Client: Which surface of the target does this antibody cover?

Consultant: The target is ribonuclease P protein component 1, from Archaea. The Fv covers a short helical stretch of proline, histidine and tyrosine, along with neighbouring strands and loops that mix hydrophobic and charged side chains. All structures and outcomes here come from a structural model, so they are plausible predictions that no measurement has confirmed.

Client: Here is the target: MNVNKRKIKWLKRSALKHEIIGKRIEVIDSSCPHYVGIKGIVIDETKNTLKIRCEDGHDRIVPKRSCKFRMWINDEVFVEFNGIEINYRPHERITKSRWV

And here is the starting Fv: VH: EVKLHQSGAELVNPGASVKISCKAPGYTFSNNNMEWVKQRPGHGLEWIGEINTKNGKTNYNEKFKDKATFTADTSSNTAYMQLSSLTSDDSAVYYCAKGGFSYWGQGTTVTVSS VL: DIELTQSPSSMYASLGERVTITCKASQDIDKFLNWFQQKPGKSPKTLIYHSNQLGDGVPSRFSGSGSGQDYSLIISSLEFEDMGIYYCLQLFTSPATFGGGTKLELK

Predicted complex (target, then binder):
């Protein structure tokens, strides 16, 4: 395993063990293309969904299972992950995430 | 408020083609897919397909894949739907929509003469 | 493809009446169902998204409910401006599909 690939994997796992409400996020791919391009601030999370407050003032709900996300950790750093990786209730996501 | 402006009504002969335009504001054009919808009396609303206005990738409803062709021009903030080999079944009002169906164009009536 | 069956196809109702329109999906769509209103000569307008979320600027007399395969749009007290055709739309799987519509007319 490449050292850079291990570090990226660890960063993603670390980011996904924390609260994602308040993070900037974008749907970058989906098996349901209707969702691609939805972006904004995560304002709610359920087991199967994210609710995103978009810049146009609309709130939108996207499925975790079918979407791939880009989530900003800070202004310069983001992680990309498939929504299936977070398809848990928020409290369960923290306890069920695997350590690196 | 996002406003989508569609090209005007079309009266066309069977077998011809027509190209409908849909212009969006520049600040929203590349943010979401452009959706296309057909409305006929007695058939309700039918989803034709969509185009990713950022990268040009298309997704067609199988029913329309041999009928409709989508393109997008980012320099003019305009998406297009071409309908080919027109028949009377293609007479309808056609809508564009954006933002996950949050914004709709005013509709373009296509009438195929019999 | 997921079929959406709306009931009724048309109805008459009086001002102030509680109106319920239903949409049944051919499979579980996990609340990824929207409701639209179309007034004569106008484009569709979003009323409800994700089964029960009220759209921006939509009067509170509109509400939605349902999960799995069974969904409802409710108008708690009908107003004259509510006349038109109502459509459901599923966004759970591609292709997106609409219900057949429900025409709402004043009695």
């Amino acid at each position: 395993m490449n050292v850079n690939k291990r570090k990226i994997k660890w960063l993603k796992r670390s980011a996904l063990k924390h609260e994602i409400i308040g993070k900037r996020i974008e749907v970058i791919d989906s098996s349901c293309p209707h969702y691609v391009g939805i972006k904004g601030i995560v304002i709610d999370e359920t087991k199967n969904t994210l609710k995103i407050r978009c810049e146009d003032g609309h709130d939108r709900i996207v499925p975790k299972r079918s979407c791939k996300f880009r989530m900003w950790i800070n202004d310069e750093v983001f992680v990309e992950f498939n929504g299936i990786e977070i398809n848990y209730r928020p409290h369960e996501r923290i306890t069920k995430s695997r350590w690196v | 408020e996002v406003k989508l402006h569609q090209s005007g009504a079309e009266l066309v002969n069977p077998g011809a083609s027509v190209k409908i335009s849909c212009k969006a504001p520049g600040y929203t054009f590349s943010n979401n897919n452009m959706e296309w919808v057909k409305q006929r009396p007695g058939h309700g609303l039918e989803w034709i397909g969509e185009i990713n206005t950022k990268n040009g990738k298309t997704n067609y409803n199988e029913k329309f894949k041999d009928k409709a062709t989508f393109t997008a021009d980012t320099s003019s903030n305009t998406a297009y739907m071409q309908l080919s080999s027109l028949t009377s079944d293609d007479s309808a009002v056609y809508y564009c929509a954006k933002g996950g169906f949050s914004y709709w164009g005013q509709g373009t009536t296509v009438t195929v003469s019999s | 493809d997921i079929e959406l069956t709306q009931s009724p196809s048309s109805m008459y109702a009086s001002l102030g009446e509680r109106v319920t329109i239903t949409c049944k999906a051919s499979q579980d769509i996990d609340k990824f169902l929207n409701w639209f209103q179309q007034k004569p000569g106008k484009s569709p307008k979003t009323l409800i998204y994700h089964s029960n979320q009220l759209g921006d600027g939509v009067p509170s007399r509109f509400s939605g409910s349902g999960s799995g395969q069974d969904y409802s749009l409710i108008i708690s007290s009908l107003e004259f401006e509510d006349m038109g055709i109502y459509y459901c739309l599923q966004l759970f799987t591609s292709p997106a599909t609409f219900g057949g519509g429900t025409k709402l007319e004043l009695k």

Numbering is sequential along each chain. HC and LC mark the antibody's heavy and light chains, and residues with no chain label belong to the target. What happens with HC Asn31Tyr in CDR-H1 and LC His50Val in CDR-L2?

Consultant: The pair ranks worse, so the starting Fv remains the working design. HC Asn31 only grazes Val36, Gly37 and Lys39, while LC His50 rests against Ile61. The variant cannot be placed reliably on the target, leaving it unclear whether the added ring or the lost one is responsible.

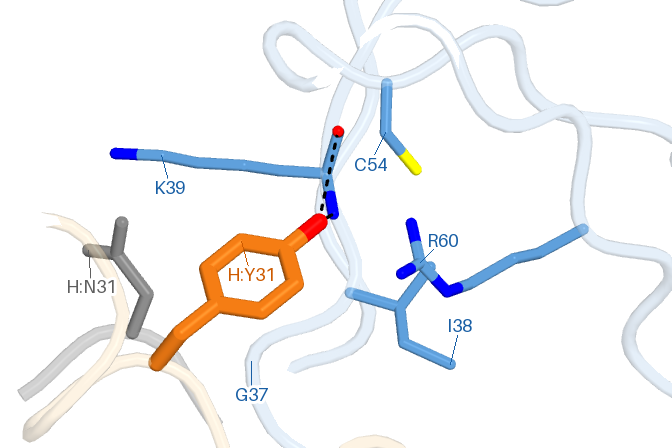
HC Asn31Tyr with target Gly37, Ile38, Lys39, Cys54 and Arg60, showing the old side chain in gray, the new one in orange and the target's residues in blue. Throughout, dashed lines are the polar contacts of just the one model drawn; a bond that most other predictions lack is treated as absent in the text.

Client: How about HC Asn31His, with HC Glu50Trp in CDR-H2?

Consultant: Predicted binding is reduced. HC Asn31 contributes little contact, but HC Glu50 lies against Pro33 and His34 and hydrogen-bonds to the latter. Tryptophan may be too bulky beside this helix, though the new geometry is uncertain and the two mutations cannot be separated.

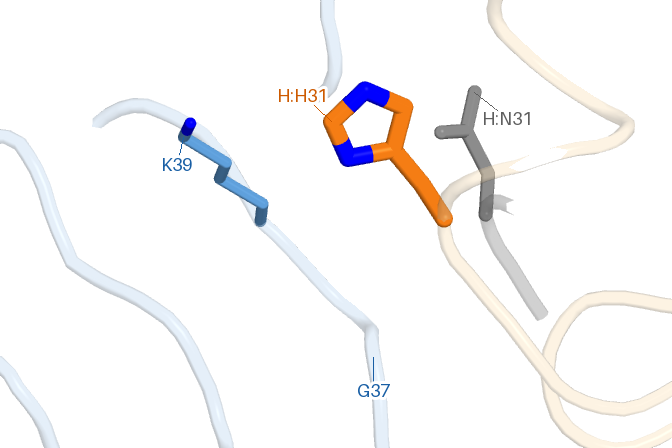
HC Asn31His beside target Gly37 and Lys39.

Client: And HC Asn59Val in CDR-H2, with LC Asp30Gln in CDR-L1?

Consultant: That design is less likely to bind, by the model. HC Asn59 sits against Pro33, and LC Asp30 just reaches Asn48. With no dependable structure for the variant, these modest contacts do not explain the drop.

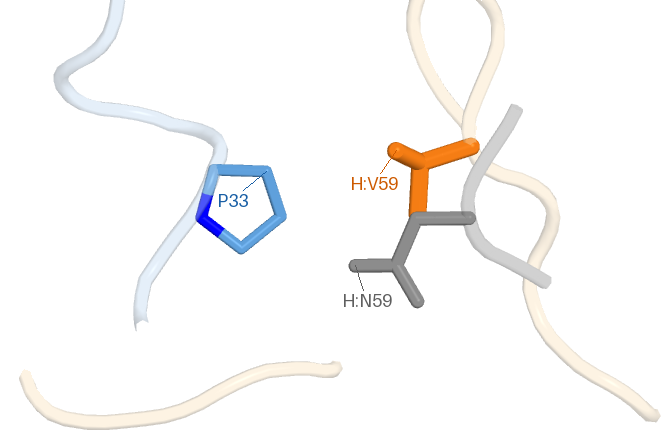
HC Asn59Val next to target Pro33.

Client: What does HC Tyr103Thr do in CDR-H3?

Consultant: It is predicted to impair binding. The tyrosine both hydrogen-bonds to and leans on target Asp56 and His58. Threonine's contacts are unresolved, but although it keeps a hydroxyl, it is probably too short to do either job.

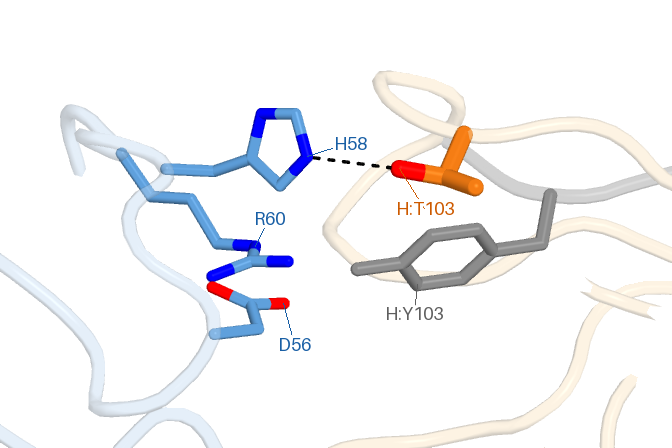
HC Tyr103Thr with target Asp56, His58 and Arg60.

Client: And next door, HC Ser102Gly?

Consultant: This step ranks worse. The serine hydrogen-bonds to Arg60, and glycine has no side chain to offer. Glycine may also loosen the loop, though no trustworthy arrangement emerges to show it.

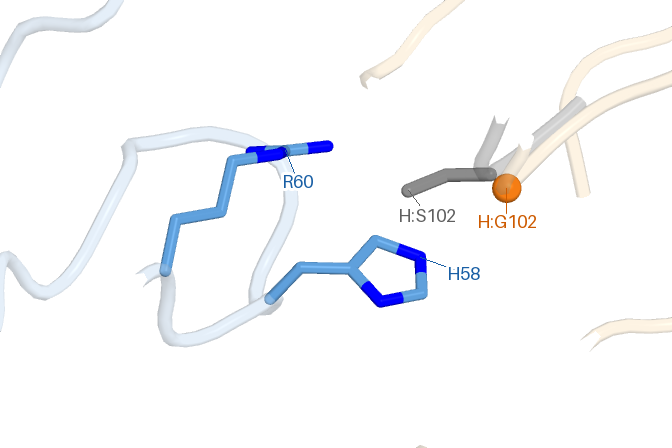
HC Ser102Gly overlaid on the working design's pose, with target His58 and Arg60.

Client: What about LC Tyr49Trp, in the framework?

Consultant: It is predicted to diminish binding. The tyrosine lies along Asp59 and Ile61 on a target strand and hydrogen-bonds to the Asp59 backbone. Tryptophan lacks the hydroxyl, and its wider ring may fit poorly there, but its placement is uncertain.

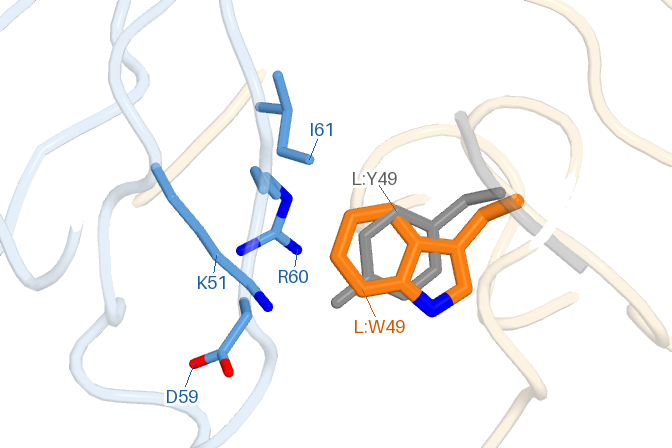
LC Tyr49Trp with target Lys51, Asp59, Arg60 and Ile61.

Client: Suppose HC Lys54Arg in CDR-H2, HC Gly99Ala in CDR-H3 and LC Ser94Arg in CDR-L3 come together?

Consultant: The trio ranks worse. HC Lys54 forms a salt bridge with Glu26, the HC Gly99 backbone hydrogen-bonds to Arg60, and LC Ser94 skims Ser31 through His34. Every replacement is larger, so crowding is possible, but there is no reliable complex in which to locate it.

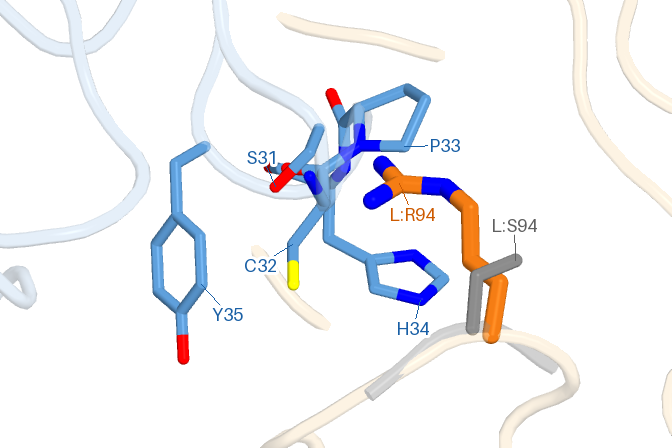
LC Ser94Arg overlaid on the working design's pose, with target Ser31 through Tyr35.

Client: How do HC Asn59Asp, HC Tyr103Phe and, in CDR-L3, LC Thr93Leu fare?

Consultant: Together they are predicted to impair binding. Phenylalanine drops the hydroxyl that presumably bonds to target Asp56 and His58. However, aspartate also adds charge at a position beside Pro33, and leucine replaces a threonine that brushes Cys32. The binding geometry is unsettled, and any of them could contribute.

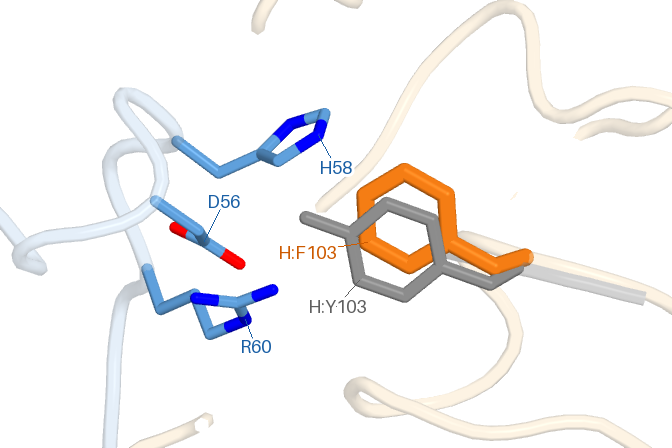
HC Tyr103Phe overlaid on the working design's pose, with target Asp56, His58 and Arg60.

Client: What of HC Gly99Asp, with LC Gln53Trp in CDR-L2?

Consultant: By the model, this variant is less likely to bind. An aspartate near Arg60 could in principle form a salt bridge, but no convincing structure supports one. Meanwhile, tryptophan replaces a glutamine that hydrogen-bonds to Lys51 and contacts Ile61, and it probably cannot keep that bond.

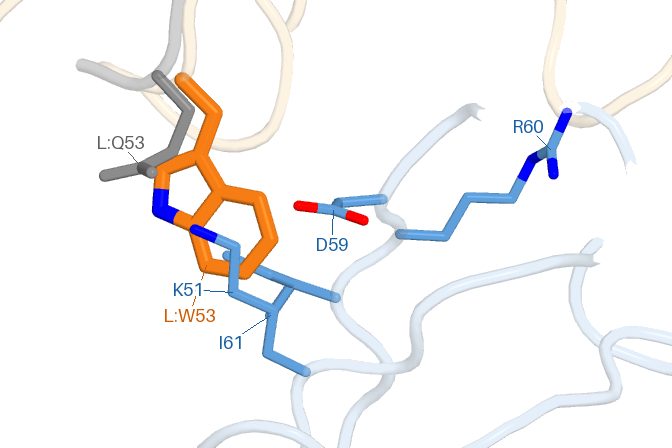
LC Gln53Trp overlaid on the working design's pose, with target Lys51, Asp59, Arg60 and Ile61.

Client: And LC Asp30Ser alone?

Consultant: Predicted binding is reduced, and the starting Fv is still the working design. The aspartate has only a glancing contact with Asn48, and the serine cannot be positioned with confidence, so the contacts offer no explanation.

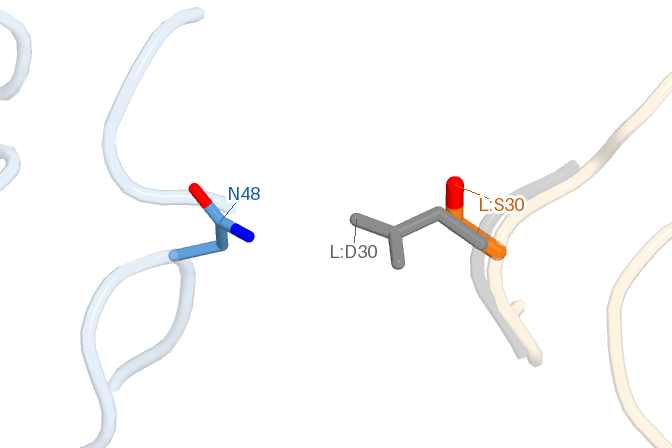
LC Asp30Ser near target Asn48.

Client: What comes of HC Ser30Gly in CDR-H1, with HC Glu50Leu and LC Ser94Ala?

Consultant: This step is predicted to boost binding greatly, and all three mutations enter the working design. HC Leu50 gives up the glutamate's hydrogen bond but still nestles against Pro33 and His34, and His34 now bonds to HC Glu35. HC Gly30 lightly touches Gly37 through Lys39, Cys54, Asp56 and Arg60, where the serine has no steady contact. LC Ala94 still skims Ser31 through Pro33. Elsewhere, HC Asn31 gains contact with Ile38, while LC Tyr49 loses its bond to the Asp59 backbone.

A medium-sized hydrophobic side chain plausibly suits the proline and histidine rings, and glycine may let CDR-H1 settle closer, but no single mutation can take the credit.

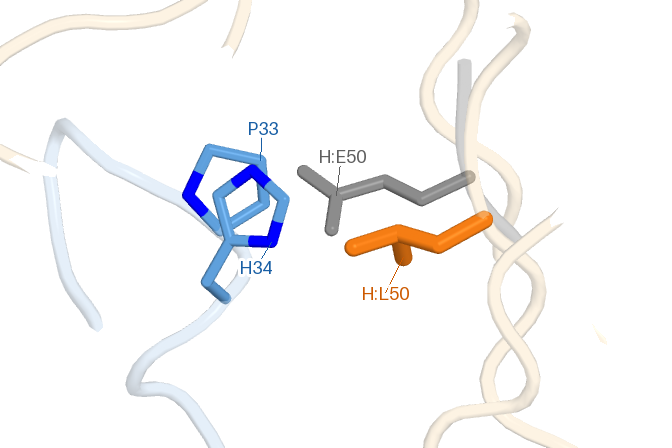
HC Glu50Leu with target Pro33 and His34.

Client: On that background, what does HC Asn33Ser do in CDR-H1?

Consultant: Predicted binding is improved, and the serine is kept. The asparagine hydrogen-bonds to the backbones of Pro33 and Val36, whereas serine holds only Pro33. Neighbouring HC Asn32 now makes a backbone-to-backbone bond with Val36 and presses against Val36 and Gly37, although HC Asn31 leaves Ile38. The shorter side chain seems to let the loop itself meet the target.

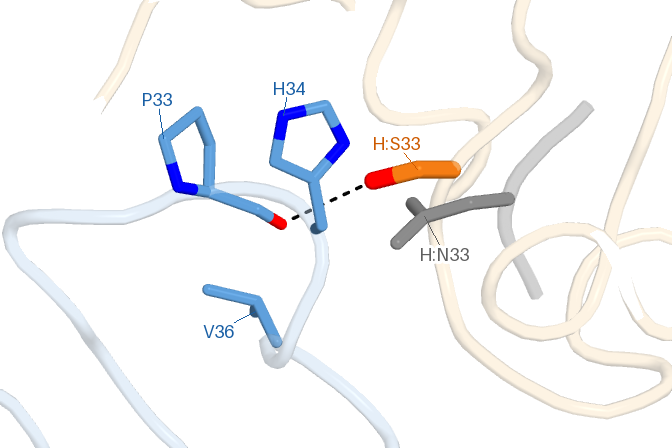
HC Asn33Ser with target Pro33, His34 and Val36.

Client: How about LC Phe32Ile in CDR-L1, with LC Ala96Tyr in CDR-L3?

Consultant: That ranks far worse and is set aside. LC Phe32 spreads across Tyr35, Thr49, Ile61, Val62 and Pro63, whereas isoleucine scarcely reaches Tyr35. LC Tyr96 does contact and hydrogen-bond to His34, but His34 loses its bond and packing with HC Glu35 and its contact with framework residue HC Trp47. Both an uncovered hydrophobic patch and crowding around the histidine could be costly.

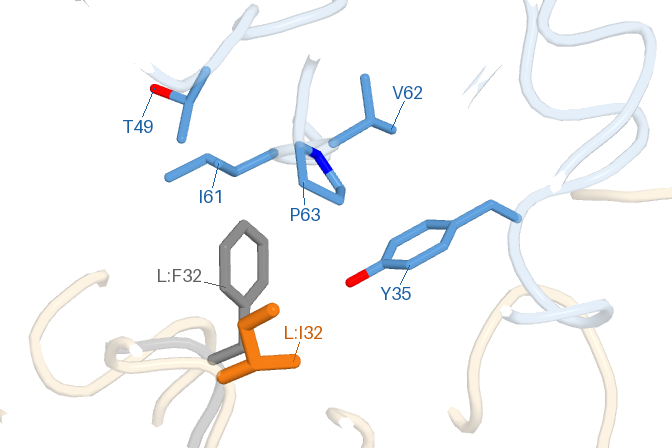
LC Phe32Ile with target Tyr35, Thr49, Ile61, Val62 and Pro63.

Client: And LC Pro95Ile with LC Ala96Leu, both in CDR-L3?

Consultant: This pair is predicted to improve binding and joins the working design. LC Leu96 fits against His34, which alanine hardly reaches, while LC position 95 has no steady target contact before or after. HC Phe101 also meets His34, HC Asn31 regains Ile38, and LC Asp56 hydrogen-bonds to target His58. In exchange, HC Glu35 and HC Trp47 stop packing against His34, and LC Phe32 leaves Ile61.

Leucine may fill space beside the histidine while sparing its hydrogen bond to HC Glu35, though removing the proline could also help by reshaping the loop.

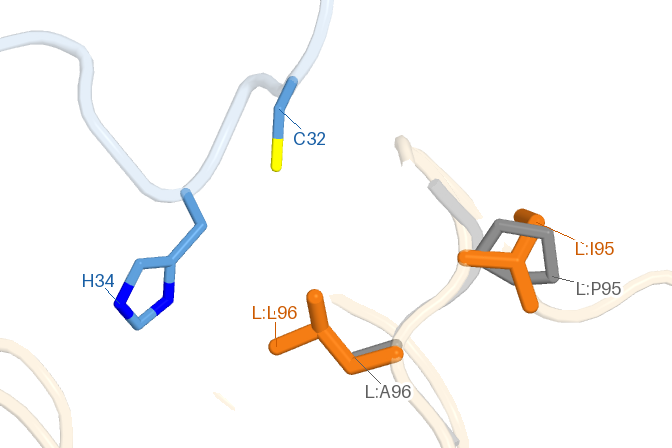
LC Ala96Leu and LC Pro95Ile with target Cys32 and His34.

Client: What follows from HC Glu35Ile in CDR-H1, with HC Gly99Phe?

Consultant: The combination is predicted to diminish binding, so it is not kept. HC Phe99 retains the backbone bond to Arg60 and adds packing there, and the LC Leu91 backbone gains a bond to His34. But isoleucine cannot replace the glutamate's hydrogen bond and only grazes His34. HC Asn31 also loses Ile38 and its bond to the His34 backbone, and HC Asn32 loses its bond to Val36. These CDR-H1 losses apparently outweigh the gains.

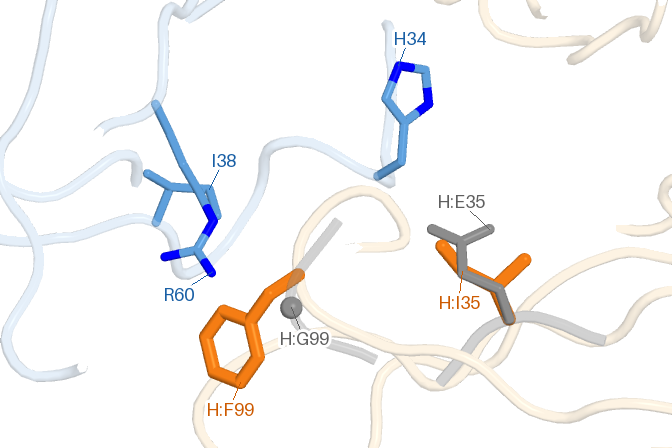
HC Gly99Phe and HC Glu35Ile with target His34, Ile38 and Arg60.

Client: And HC Thr28Asn, in CDR-H1?

Consultant: Predicted binding is essentially unchanged, and the threonine stays. It brushes target Asp56, while asparagine brushes Lys39, Glu55 and Asp56. Exchanging small polar side chains probably matters little where contact is so light.

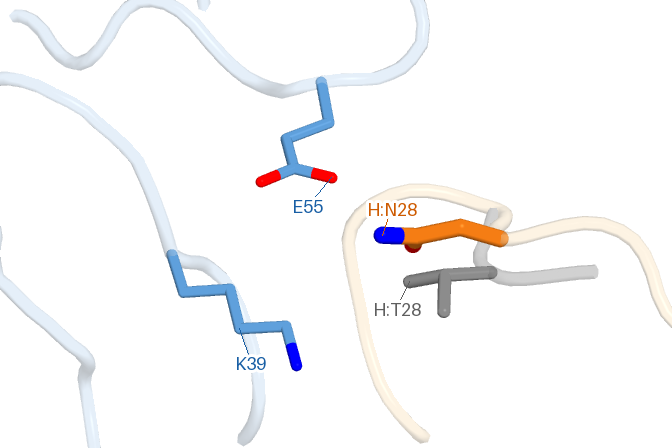
HC Thr28Asn near target Lys39 and Glu55.

Client: What does LC Leu96Arg do?

Consultant: It makes the design far less likely to bind, by the model, so leucine stays. Leucine rests against His34, whereas the arginine variant has no credible bound arrangement. A long, positively charged side chain probably fits badly among the largely hydrophobic groups around that histidine.

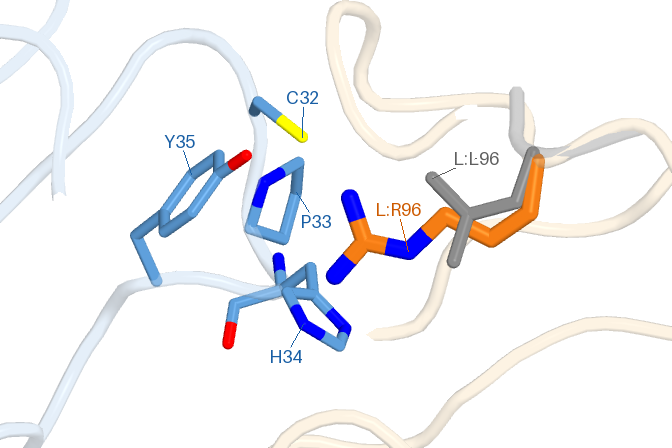
LC Leu96Arg overlaid on the working design's pose, with target Cys32 through Tyr35.

Client: Which design comes out best overall?

Consultant: The one carrying HC Ser30Gly, HC Asn33Ser, HC Glu50Leu, LC Ser94Ala, LC Pro95Ile and LC Ala96Leu, which ranks far better than the start. Its sequence is: VH: EVKLHQSGAELVNPGASVKISCKAPGYTFGNNSMEWVKQRPGHGLEWIGLINTKNGKTNYNEKFKDKATFTADTSSNTAYMQLSSLTSDDSAVYYCAKGGFSYWGQGTTVTVSS VL: DIELTQSPSSMYASLGERVTITCKASQDIDKFLNWFQQKPGKSPKTLIYHSNQLGDGVPSRFSGSGSGQDYSLIISSLEFEDMGIYYCLQLFTAILTFGGGTKLELK

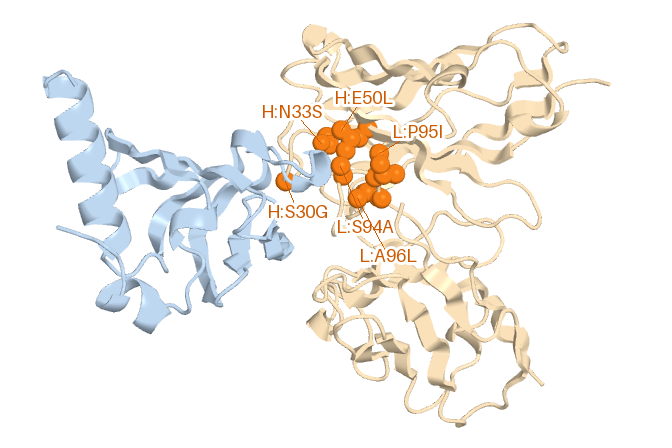
The whole final complex, with the target in pale blue, the binder in pale orange and the side chains that differ from the start as orange spheres.

Client: So what does this target want from a binder?

Consultant: The predictions favor surrounding target Pro33 and His34 with hydrophobic side chains, namely HC Leu50, HC Phe101, LC Leu91 and LC Leu96, while HC Glu35 supplies a hydrogen bond. They also favor small residues in CDR-H1, serine at HC 33 and possibly glycine at HC 30, with the loop lying along Val36 and Gly37.

Beyond the helix, the favored design keeps aromatic rings at LC Phe32, over Tyr35 and Pro63, at LC Tyr49, along Asp59 and Ile61, and at HC Tyr103, against target Asp56 and His58. HC Ser102 and the HC Gly99 backbone give Arg60 its polar partners, as LC Gln53 does for Lys51.

The predictions argue against arginine at LC 96, tryptophan at LC 49, serine at LC 30, and trimming HC Ser102 or HC Tyr103. Less certainly, since these come only in combinations, they disfavor large aromatics at HC 50 or LC 96, and giving up LC Phe32 or HC Glu35.